# Fitting a nanobody to S-adenosylmethionine decarboxylase proenzyme

A protein surface that mixes charged side chains, hydrophobic patches and exposed backbone poses an awkward chemical problem. A binder gains by covering the greasy parts, but every polar group it buries gives up water and needs a new partner. Our site, a set of helices and loops on the S-adenosylmethionine decarboxylase proenzyme from Planctomycetia, is such a surface.

Target sequence: MDKRVQGSEPLADFVGGTEWMIDASGCAADPLRDLQRVQSLCRRVVADLGLTIVGQPTTHTFPGPGGVTALYLLSESHLACHTYPEHEFATFNLYCCRRRPAWPWRQELERIFHARDVVVRELHRDLRVTRKESLR

Starting nanobody: QVQLQESGGGLVQAGGSLRLSCAASGYTDNITMTGWYRQAPGKEREFVAAIFWSGSTSYADSVKGRFTISRDNAKNTVYLQMNSLKPEDTAVYYCAAYRLEGGRVHDYWGQGTQVTVSS

Structure prediction before any mutation:
């Protein structure tokens, strides 16, 4: 019988944040041109992870290929995305200052953009490693 | 302000099934995610499955196709159906919930329930 893990922080083995890098390939071009669809996806990510948008998102659509780029300032972090309909490709970057569970990027990008492949990479930024080990 | 109570753990033979329950009580509005983590002896706690506010679900690769997470909002309960269990699934399973409070997320954890899968 063990008591609950000390402290309320899950996986508190680092100080800093988590960067998620998401690359979706083989996407259908038309959904990648759809600003409202991209914004709806980003809002779902933010809501599901309990993040809060600060101010208004900055968005832009490109003439010609029709891709979308967007930046979301969040109260604790940020979310960015960029789509390349001409390359059938979409990228997302999510920084979280506190650990969050993995969002179902693969399933949702397959559904929304018809991605054939989705690579999700997680990078931990641990301030203890850069200054001192075994802080805490 | 959220209390989580797990149930449904126990001893089962490999290939068998168990269903875990996580009942939430207290201030259960604004929960953005409820999920399951597990910790085997000598290993780090690892993510198993989650269901998000939107209804979307996420699974660890090691359990995809065998485990299913679901939610009954009327009962404030989240379930983990575990099929085709393997000895490697032996662990203490913890329910966790993230609740948005004043623009910040706070996590809540249950006491854990033991799952033991015998050969």
């Amino acid at each position: 019988m063990d008591k609950r893990v000390q402290g309320s922080e899950p996986l508190a083995d680092f100080v800093g944040g988590t960067e998620w890098m998401i690359d979706a390939s083989g996407c259908a071009a038309d959904p990648l041109r759809d600003l409202q669809r991209v914004q709806s996806l980003c809002r779902r990510v933010v809501a599901d992870l309990g993040l809060t948008i600060v101010g208004q998102p900055t968005t832009h659509t490109f003439p010609g290929p029709g891709g979308v780029t967007a930046l979301y300032l969040l109260s604790e972090s940020h979310l960015a995305c960029h789509t390349y309909p001409e390359h059938e490709f979409a990228t997302f970057n999510l920084y979280c200052c506190r650990r969050r569970p993995a969002w179902p990027w693969r399933q949702e990008l397959e559904r929304i953009f018809h991605a054939r492949d989705v690579v999700v990479r997680e990078l931990h930024r641990d301030l203890r490693v850069t200054r001192k080990e075994s802080l805490r | 302000q959220v209390q989580l109570q797990e149930s449904g753990g126990g001893l089962v033979q490999a290939g068998g099934s168990l269903r875990l329950s996580c009942a939430a009580s207290g201030y259960t509005d604004n929960i953005t995610m409820t999920g399951w983590y597990r910790q085997a002896p000598g290993k780090e706690r690892e993510f198993v499955a989650a269901i998000f506010w939107s209804g979307s679900t996420s699974y660890a690769d090691s359990v995809k196709g065998r485990f299913t997470i679901s939610r009954d909002n009327a009962k404030n309960t989240v379930y983990l159906q575990m099929n085709s269990l393997k000895p490697e699934d032996t662990a203490v399973y913890y329910c966790a919930a993230y609740r948005l409070e004043g623009g910040r997320v706070h996590d809540y954890w249950g006491q854990g329930t033991q799952v033991t899968v015998s050969s």

A script chooses the mutations and applies each set to the best design so far. All structures, and all verdicts on whether binding rises, falls or holds steady, are computed rather than measured. Numbering runs sequentially along each chain, without an antibody scheme, and residues belong to the nanobody unless marked as the target's.

## Candidate 1: F52E and S56Y

There is reason to expect that F52E with S56Y weakens binding. In the starting CDR2 loop, Phe52 rests against target Asp48, Pro101, Trp103 and Pro104, while Ser56 hydrogen-bonds to target Arg44 and Glu108. The variant cannot be placed reliably, but trading an aromatic ring for a carboxylate beside an aspartate is a plausible cost. The starting design stays.

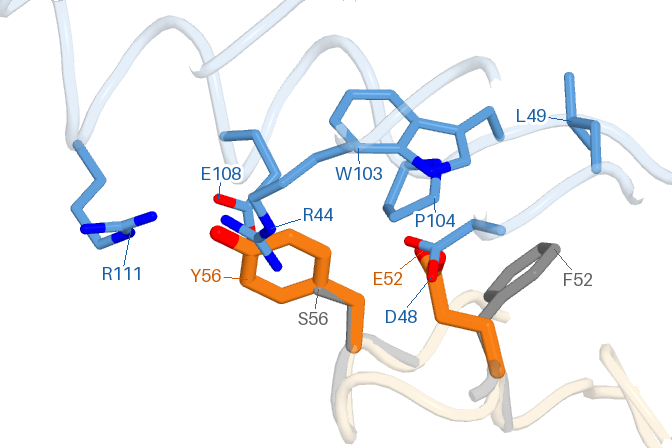
F52E and S56Y overlaid on the earlier pose near target Asp48, Trp103 and Glu108, with old side chains gray, new ones orange and target residues blue. Each close-up shows one of several predicted models, with close polar atoms joined by dashes; the text counts only contacts that most of the models share.

## Candidate 2: M33Y and D107M

Per the model, M33Y with D107M probably leaves affinity about the same. Tyr33 in CDR1 touches target Pro101 just as methionine does. In CDR3, Met107 gives up the aspartate's contact with target Pro10, which suggests that this contact matters little. Neither mutation is kept.

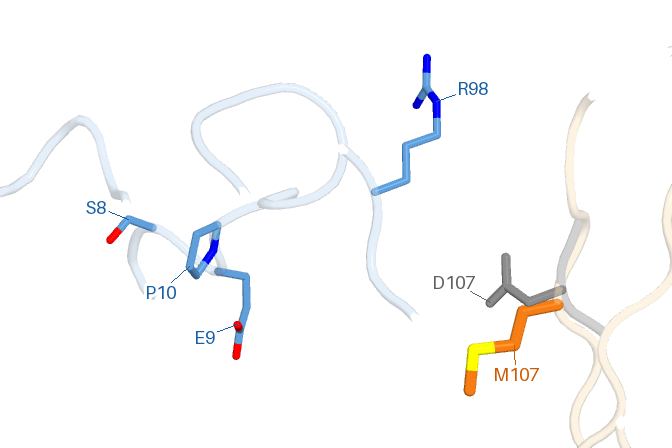
D107M with target Ser8, Glu9 and Pro10.

## Candidate 3: T57I and S58V

For the T57I and S58V variant, predicted binding is worse. Thr57 only grazes the target, whereas Ser58 hydrogen-bonds to the backbone of target Ala102 and leans on target Pro104. Valine's side chain cannot make that bond, a possible explanation, though there is no dependable pose to check. Both mutations are dropped.

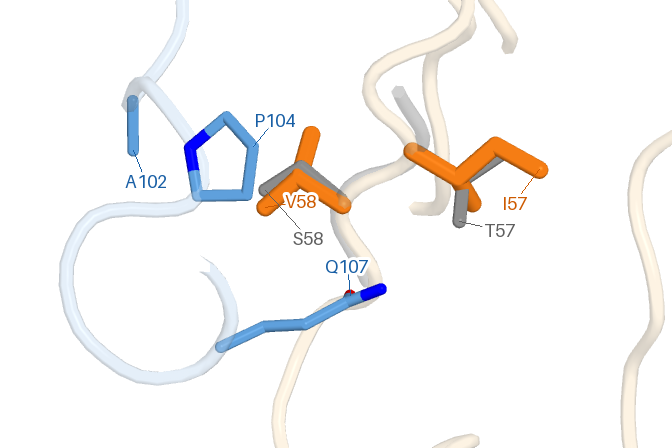
T57I and S58V overlaid on the earlier pose near target Ala102, Pro104 and Gln107.

## Candidate 4: S56E and V105Y

The short version for S56E with V105Y: binding is expected to be worse. Glutamate replaces a serine bonded to target Glu108, so like charges may repel. Tyrosine may also be too bulky where Val105 meets target Gly50 and Arg100. The variant's placement is too uncertain to confirm either idea, and the starting design stays.

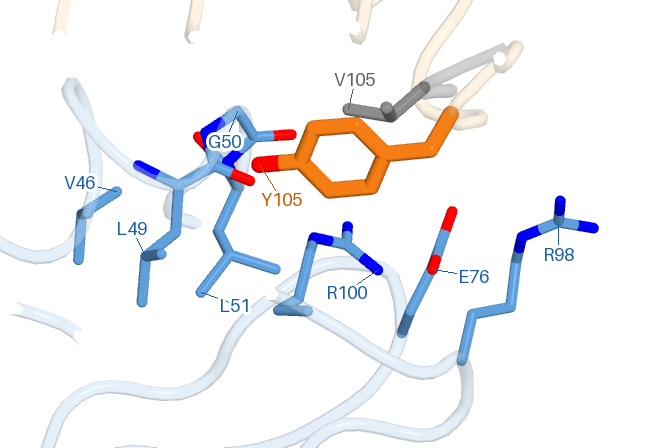
V105Y overlaid on the earlier pose near target Gly50, Glu76 and Arg100.

## Candidate 5: W53I, L100K and D107T

There is reason to expect that W53I, L100K and D107T together make binding much stronger. Leu100 hardly reaches target Gly50 and Thr52. In a shifted pose, Lys100 lies against both and hydrogen-bonds to target Thr52 and the backbone of target Leu51. Lysine suits such a loop, offering a carbon stem for packing and an amine for bonding.

Ile53 loosens the tryptophan's contact with target Ala47, and Thr107 has no stable partner, while the Gly103 backbone gains a bond to target Ser75. Lys100 is a plausible contributor but is not tested alone. All three mutations carry forward.

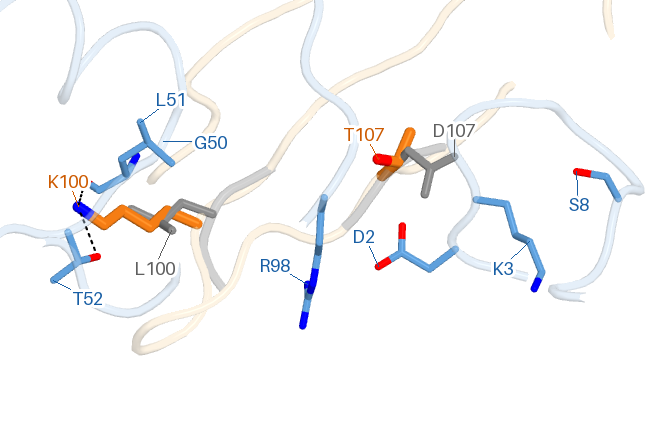
L100K and D107T with target Gly50, Leu51, Thr52 and Ser8.

## Candidate 6: Y98L and R104G

Per the model, Y98L with R104G probably boosts affinity. Tyr98 sits against target Arg100 and Pro101, while Leu98 finds a hydrophobic partner in target Leu49. Gly104 removes a positive charge near target Arg98, presumably easing repulsion. Elsewhere, Thr32 gains a hydrogen bond to the backbone of target Asp48, and Ser58 loses its bond to target Ala102. This becomes the best design so far.

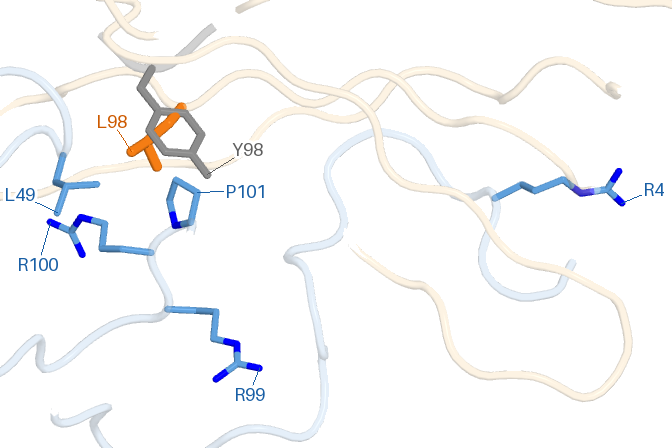
Y98L with target Leu49, Arg100 and Pro101.

## Candidate 7: S58W, K100L and V105P

For the S58W, K100L and V105P variant, modelled binding is worse. Trp58 spreads across target residues 7–10 and 102–104, far beyond serine's reach. But Leu100 forfeits lysine's hydrogen bonds, and Pro105 loses valine's backbone bond to target Arg98. The nanobody shifts, taking Met33 and Phe52 off target Pro101. The added surface apparently cannot repay these losses, and nothing is kept.

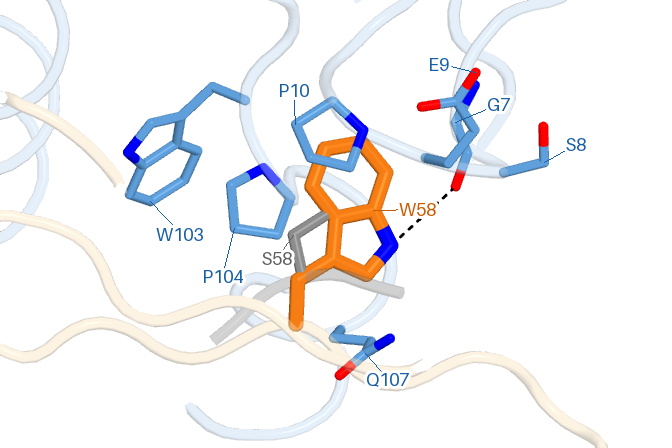
S58W with target Ser8, Pro10, Trp103 and Pro104.

## Candidate 8: S58N and V105A

The short version for S58N with V105A: better predicted binding. Asn58 keeps serine's contact with target Pro104, and its longer side chain restores the hydrogen bond to the backbone of target Ala102. Ala105 surrenders most of valine's contacts, yet as the pose adjusts, Leu98 gains contact with target Pro101 and Lys100 with target Thr52. A smaller residue may let its neighbors settle. Both mutations carry forward.

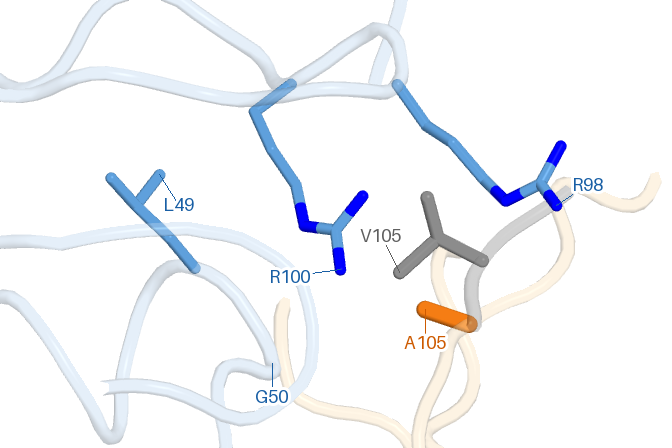
V105A with target Gly50, Arg98 and Arg100.

## Candidate 9: T57L and H106D

There is reason to expect that T57L with H106D makes binding neither stronger nor weaker. Position 57 only skims target Pro104 and Gln107 with either side chain. Asp106 forms a salt bridge with target Arg98 where histidine has no lasting contact, but the cost of shedding water may cancel the gain. Neither mutation is kept.

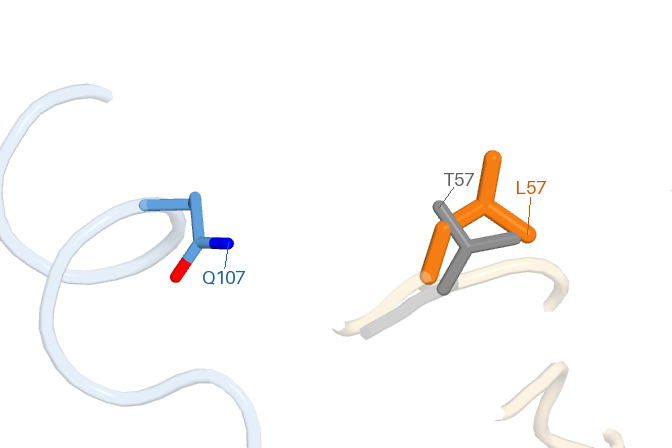
T57L with target Gln107.

## Candidate 10: T32H and A105Y

Per the model, T32H with A105Y probably lowers affinity sharply. His32 bonds to the target backbone at Ala47 instead of Asp48. Tyr105 reaches much further than alanine, lying along target Arg98, Arg99 and Arg100. The pose moves, separating Leu98 from target Leu49 and Lys100 from target Thr52. The added bulk seems to displace better contacts, and the pair is dropped.

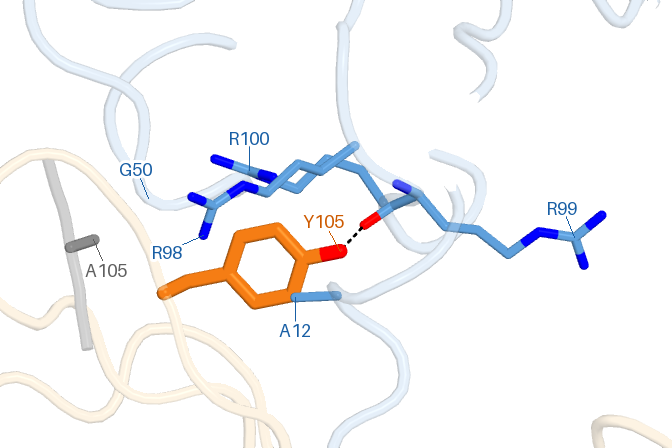
A105Y with target Arg98, Arg99 and Arg100.

## Candidate 11: T32I and L98E

For the T32I and L98E variant, computed binding is far worse. Ile32 touches target Leu49 and Gly50 but lacks the hydroxyl to bond with the backbone of target Asp48. Glu98 keeps only target Pro101 among leucine's partners, probably because a charge is ill suited to covering target Leu49. Lys100 also loses its bond to target Leu51 as the pose shifts. Neither mutation stays.

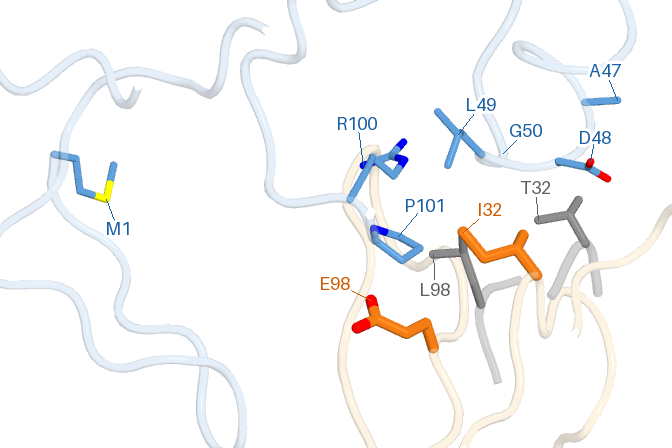
T32I and L98E with target Asp48, Leu49, Gly50 and Pro101.

## Candidate 12: T32L and T107R

The short version for T32L with T107R: much worse predicted binding. Leu32 trades threonine's hydrogen bond for contact with target Leu49. Position 107 leaves target Met1 for a backbone bond with target Glu9. In the altered pose, Leu98 loses target Leu49, and Lys100 loses target Leu51 and Thr52. The exchange appears costly, and both mutations are discarded.

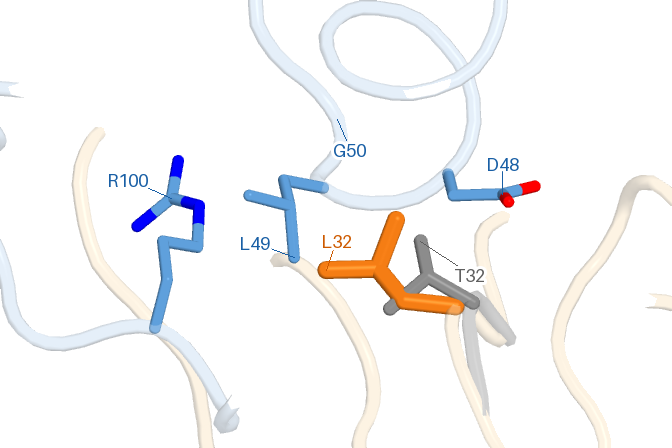
T32L near target Asp48, Leu49 and Gly50, with the earlier nanobody overlaid on the new pose.

## Candidate 13: F52I and I53R

There is reason to expect that F52I with I53R makes binding much weaker. Ile52 retains target Trp103 and Pro104 but loses Asp48 and Pro101 on the target, and Arg53 finds no steady partner at an already marginal position. The nanobody slides, breaking the bonds from Ser54 to target Asp48. Phenylalanine's broad ring may be what holds CDR2 in register. The pair is dropped.

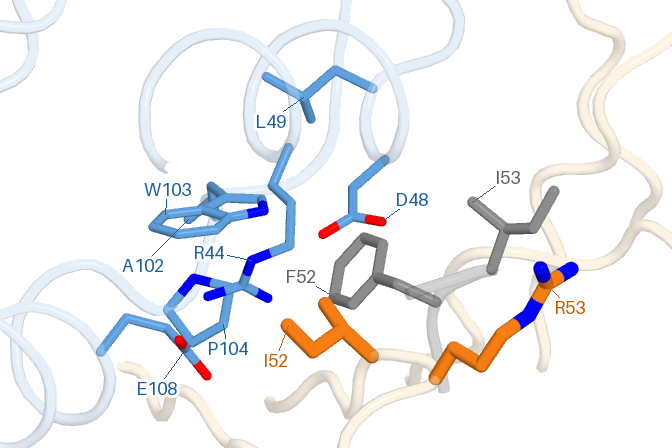
F52I and I53R with target Asp48, Trp103, Pro104 and Glu108.

## Candidate 14: S54I and S56D

Per the model, S54I with S56D probably cuts affinity substantially. Ile54 adds packing and keeps the backbone bond to target Asp48, but serine's side-chain bond is gone. Asp56 exchanges a hydrogen bond to target Glu108 for a salt bridge with target Arg44, while sitting close to the acidic target residues Asp48 and Glu108. Repulsion and the missing hydroxyl likely outweigh the gains. Both serines stay.

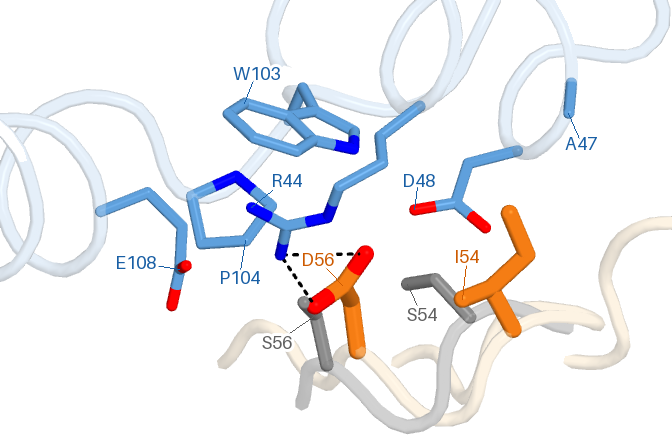
S54I and S56D with target Arg44, Asp48 and Glu108.

## Candidate 15: T32I and I53L

For the T32I and I53L variant, predicted binding is far worse. Ile32 loses threonine's hydrogen bond and only brushes the target, while Leu53 gives up isoleucine's faint contact. Ser54 also loses both bonds to target Asp48, so two modest substitutions seem to undo a shared polar anchor. Neither is kept.

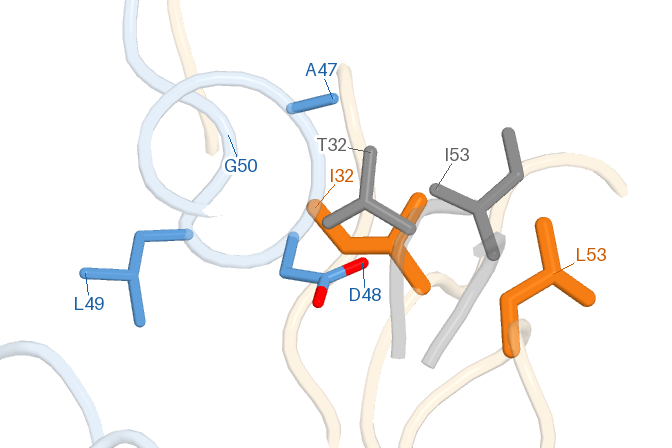
T32I and I53L with target Ala47, Asp48, Leu49 and Gly50.

## Candidate 16: N58I and L98R

The short version for N58I with L98R: binding is expected to be much worse. Ile58 touches target Ala102 without asparagine's hydrogen bond. Arg98 abandons target Leu49 and brings a positive charge beside target Arg100, a likely source of repulsion. The shifted pose also costs Thr32 and Gly103 their hydrogen bonds. The best design so far stands.

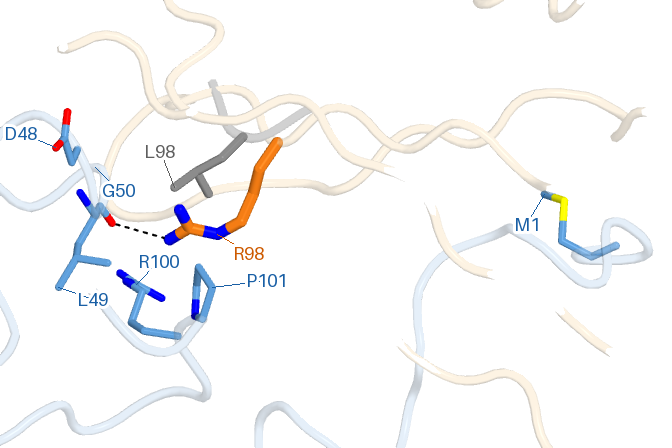
L98R with target Leu49, Arg100 and Pro101.

## Candidate 17: T57L, N58V and K100Y

There is reason to expect that T57L, N58V and K100Y together weaken binding greatly. Val58 loses the bond to target Ala102. Tyr100 bonds to the target backbone at Leu49 instead of Leu51, and Met33 and Phe52 slip off target Pro101. Leu57 remains peripheral and is tolerated in candidate 9, so suspicion falls on the other two. All three are dropped.

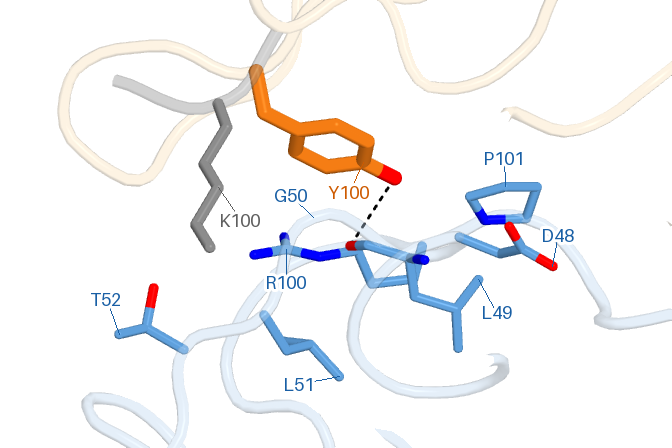
K100Y with target Leu49, Gly50, Leu51 and Thr52.

## Candidate 18: S54G, N58S and L98S

Per the model, S54G, N58S and L98S probably lower affinity by a wide margin. Gly54 keeps only its backbone bond to target Asp48, Ser58 lacks the bond to target Ala102, and Ser98 loses nearly all of leucine's packing. Each smaller residue gives up a contact, so the blame may be shared. None carries forward.

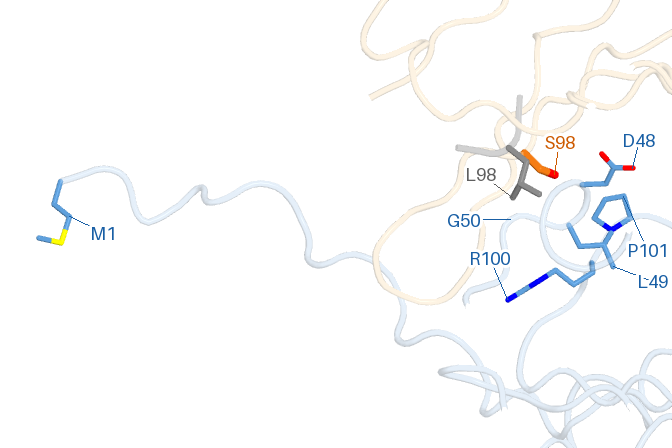
L98S with target Leu49, Arg100 and Pro101.

## The resulting design

Candidate 8 is the overall best, carrying W53I, S58N, Y98L, L100K, R104G, V105A and D107T. Its interface is modelled with confidence, and its predicted binding is far better than the starting nanobody's.

Final sequence: QVQLQESGGGLVQAGGSLRLSCAASGYTDNITMTGWYRQAPGKEREFVAAIFISGSTNYADSVKGRFTISRDNAKNTVYLQMNSLKPEDTAVYYCAALRKEGGGAHTYWGQGTQVTVSS

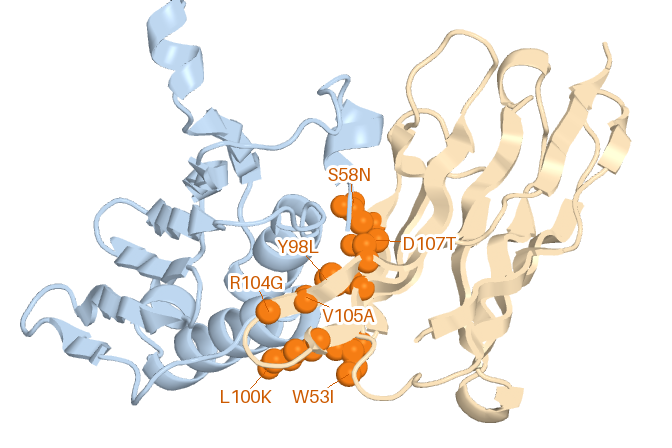
The whole final complex, with the target pale blue, the nanobody pale orange and the side chains that differ from the start as orange spheres.

## What this target wants from a binder

The predictions favor hydrophobic packing supported by well-placed hydrogen bonds, although mutations always come in groups here, so each position's role is an inference. For packing, they favor an aromatic ring at 52 against target Pro101, Trp103 and Pro104, and leucine at 98 against target Leu49. Methionine or tyrosine at 33 can cover target Pro101.

For hydrogen bonds, they favor small hydroxyl residues: Thr32 and Ser54 at target Asp48, and Ser56 at target Glu108. Longer polar side chains reach the target's exposed backbone, Asn58 at target Ala102 and Lys100 at target Leu51. Positions 104 and 105 do well when small, while 57 and 106 appear more tolerant.

The predictions disfavor replacing Thr32 with larger or greasier residues, acids at 52 or 56, either charge at 98, hydrophobic residues at 58 or 100, and tyrosine at 105. An extra salt bridge or a broader contact is no guarantee of better predicted binding, especially when it pulls existing contacts apart.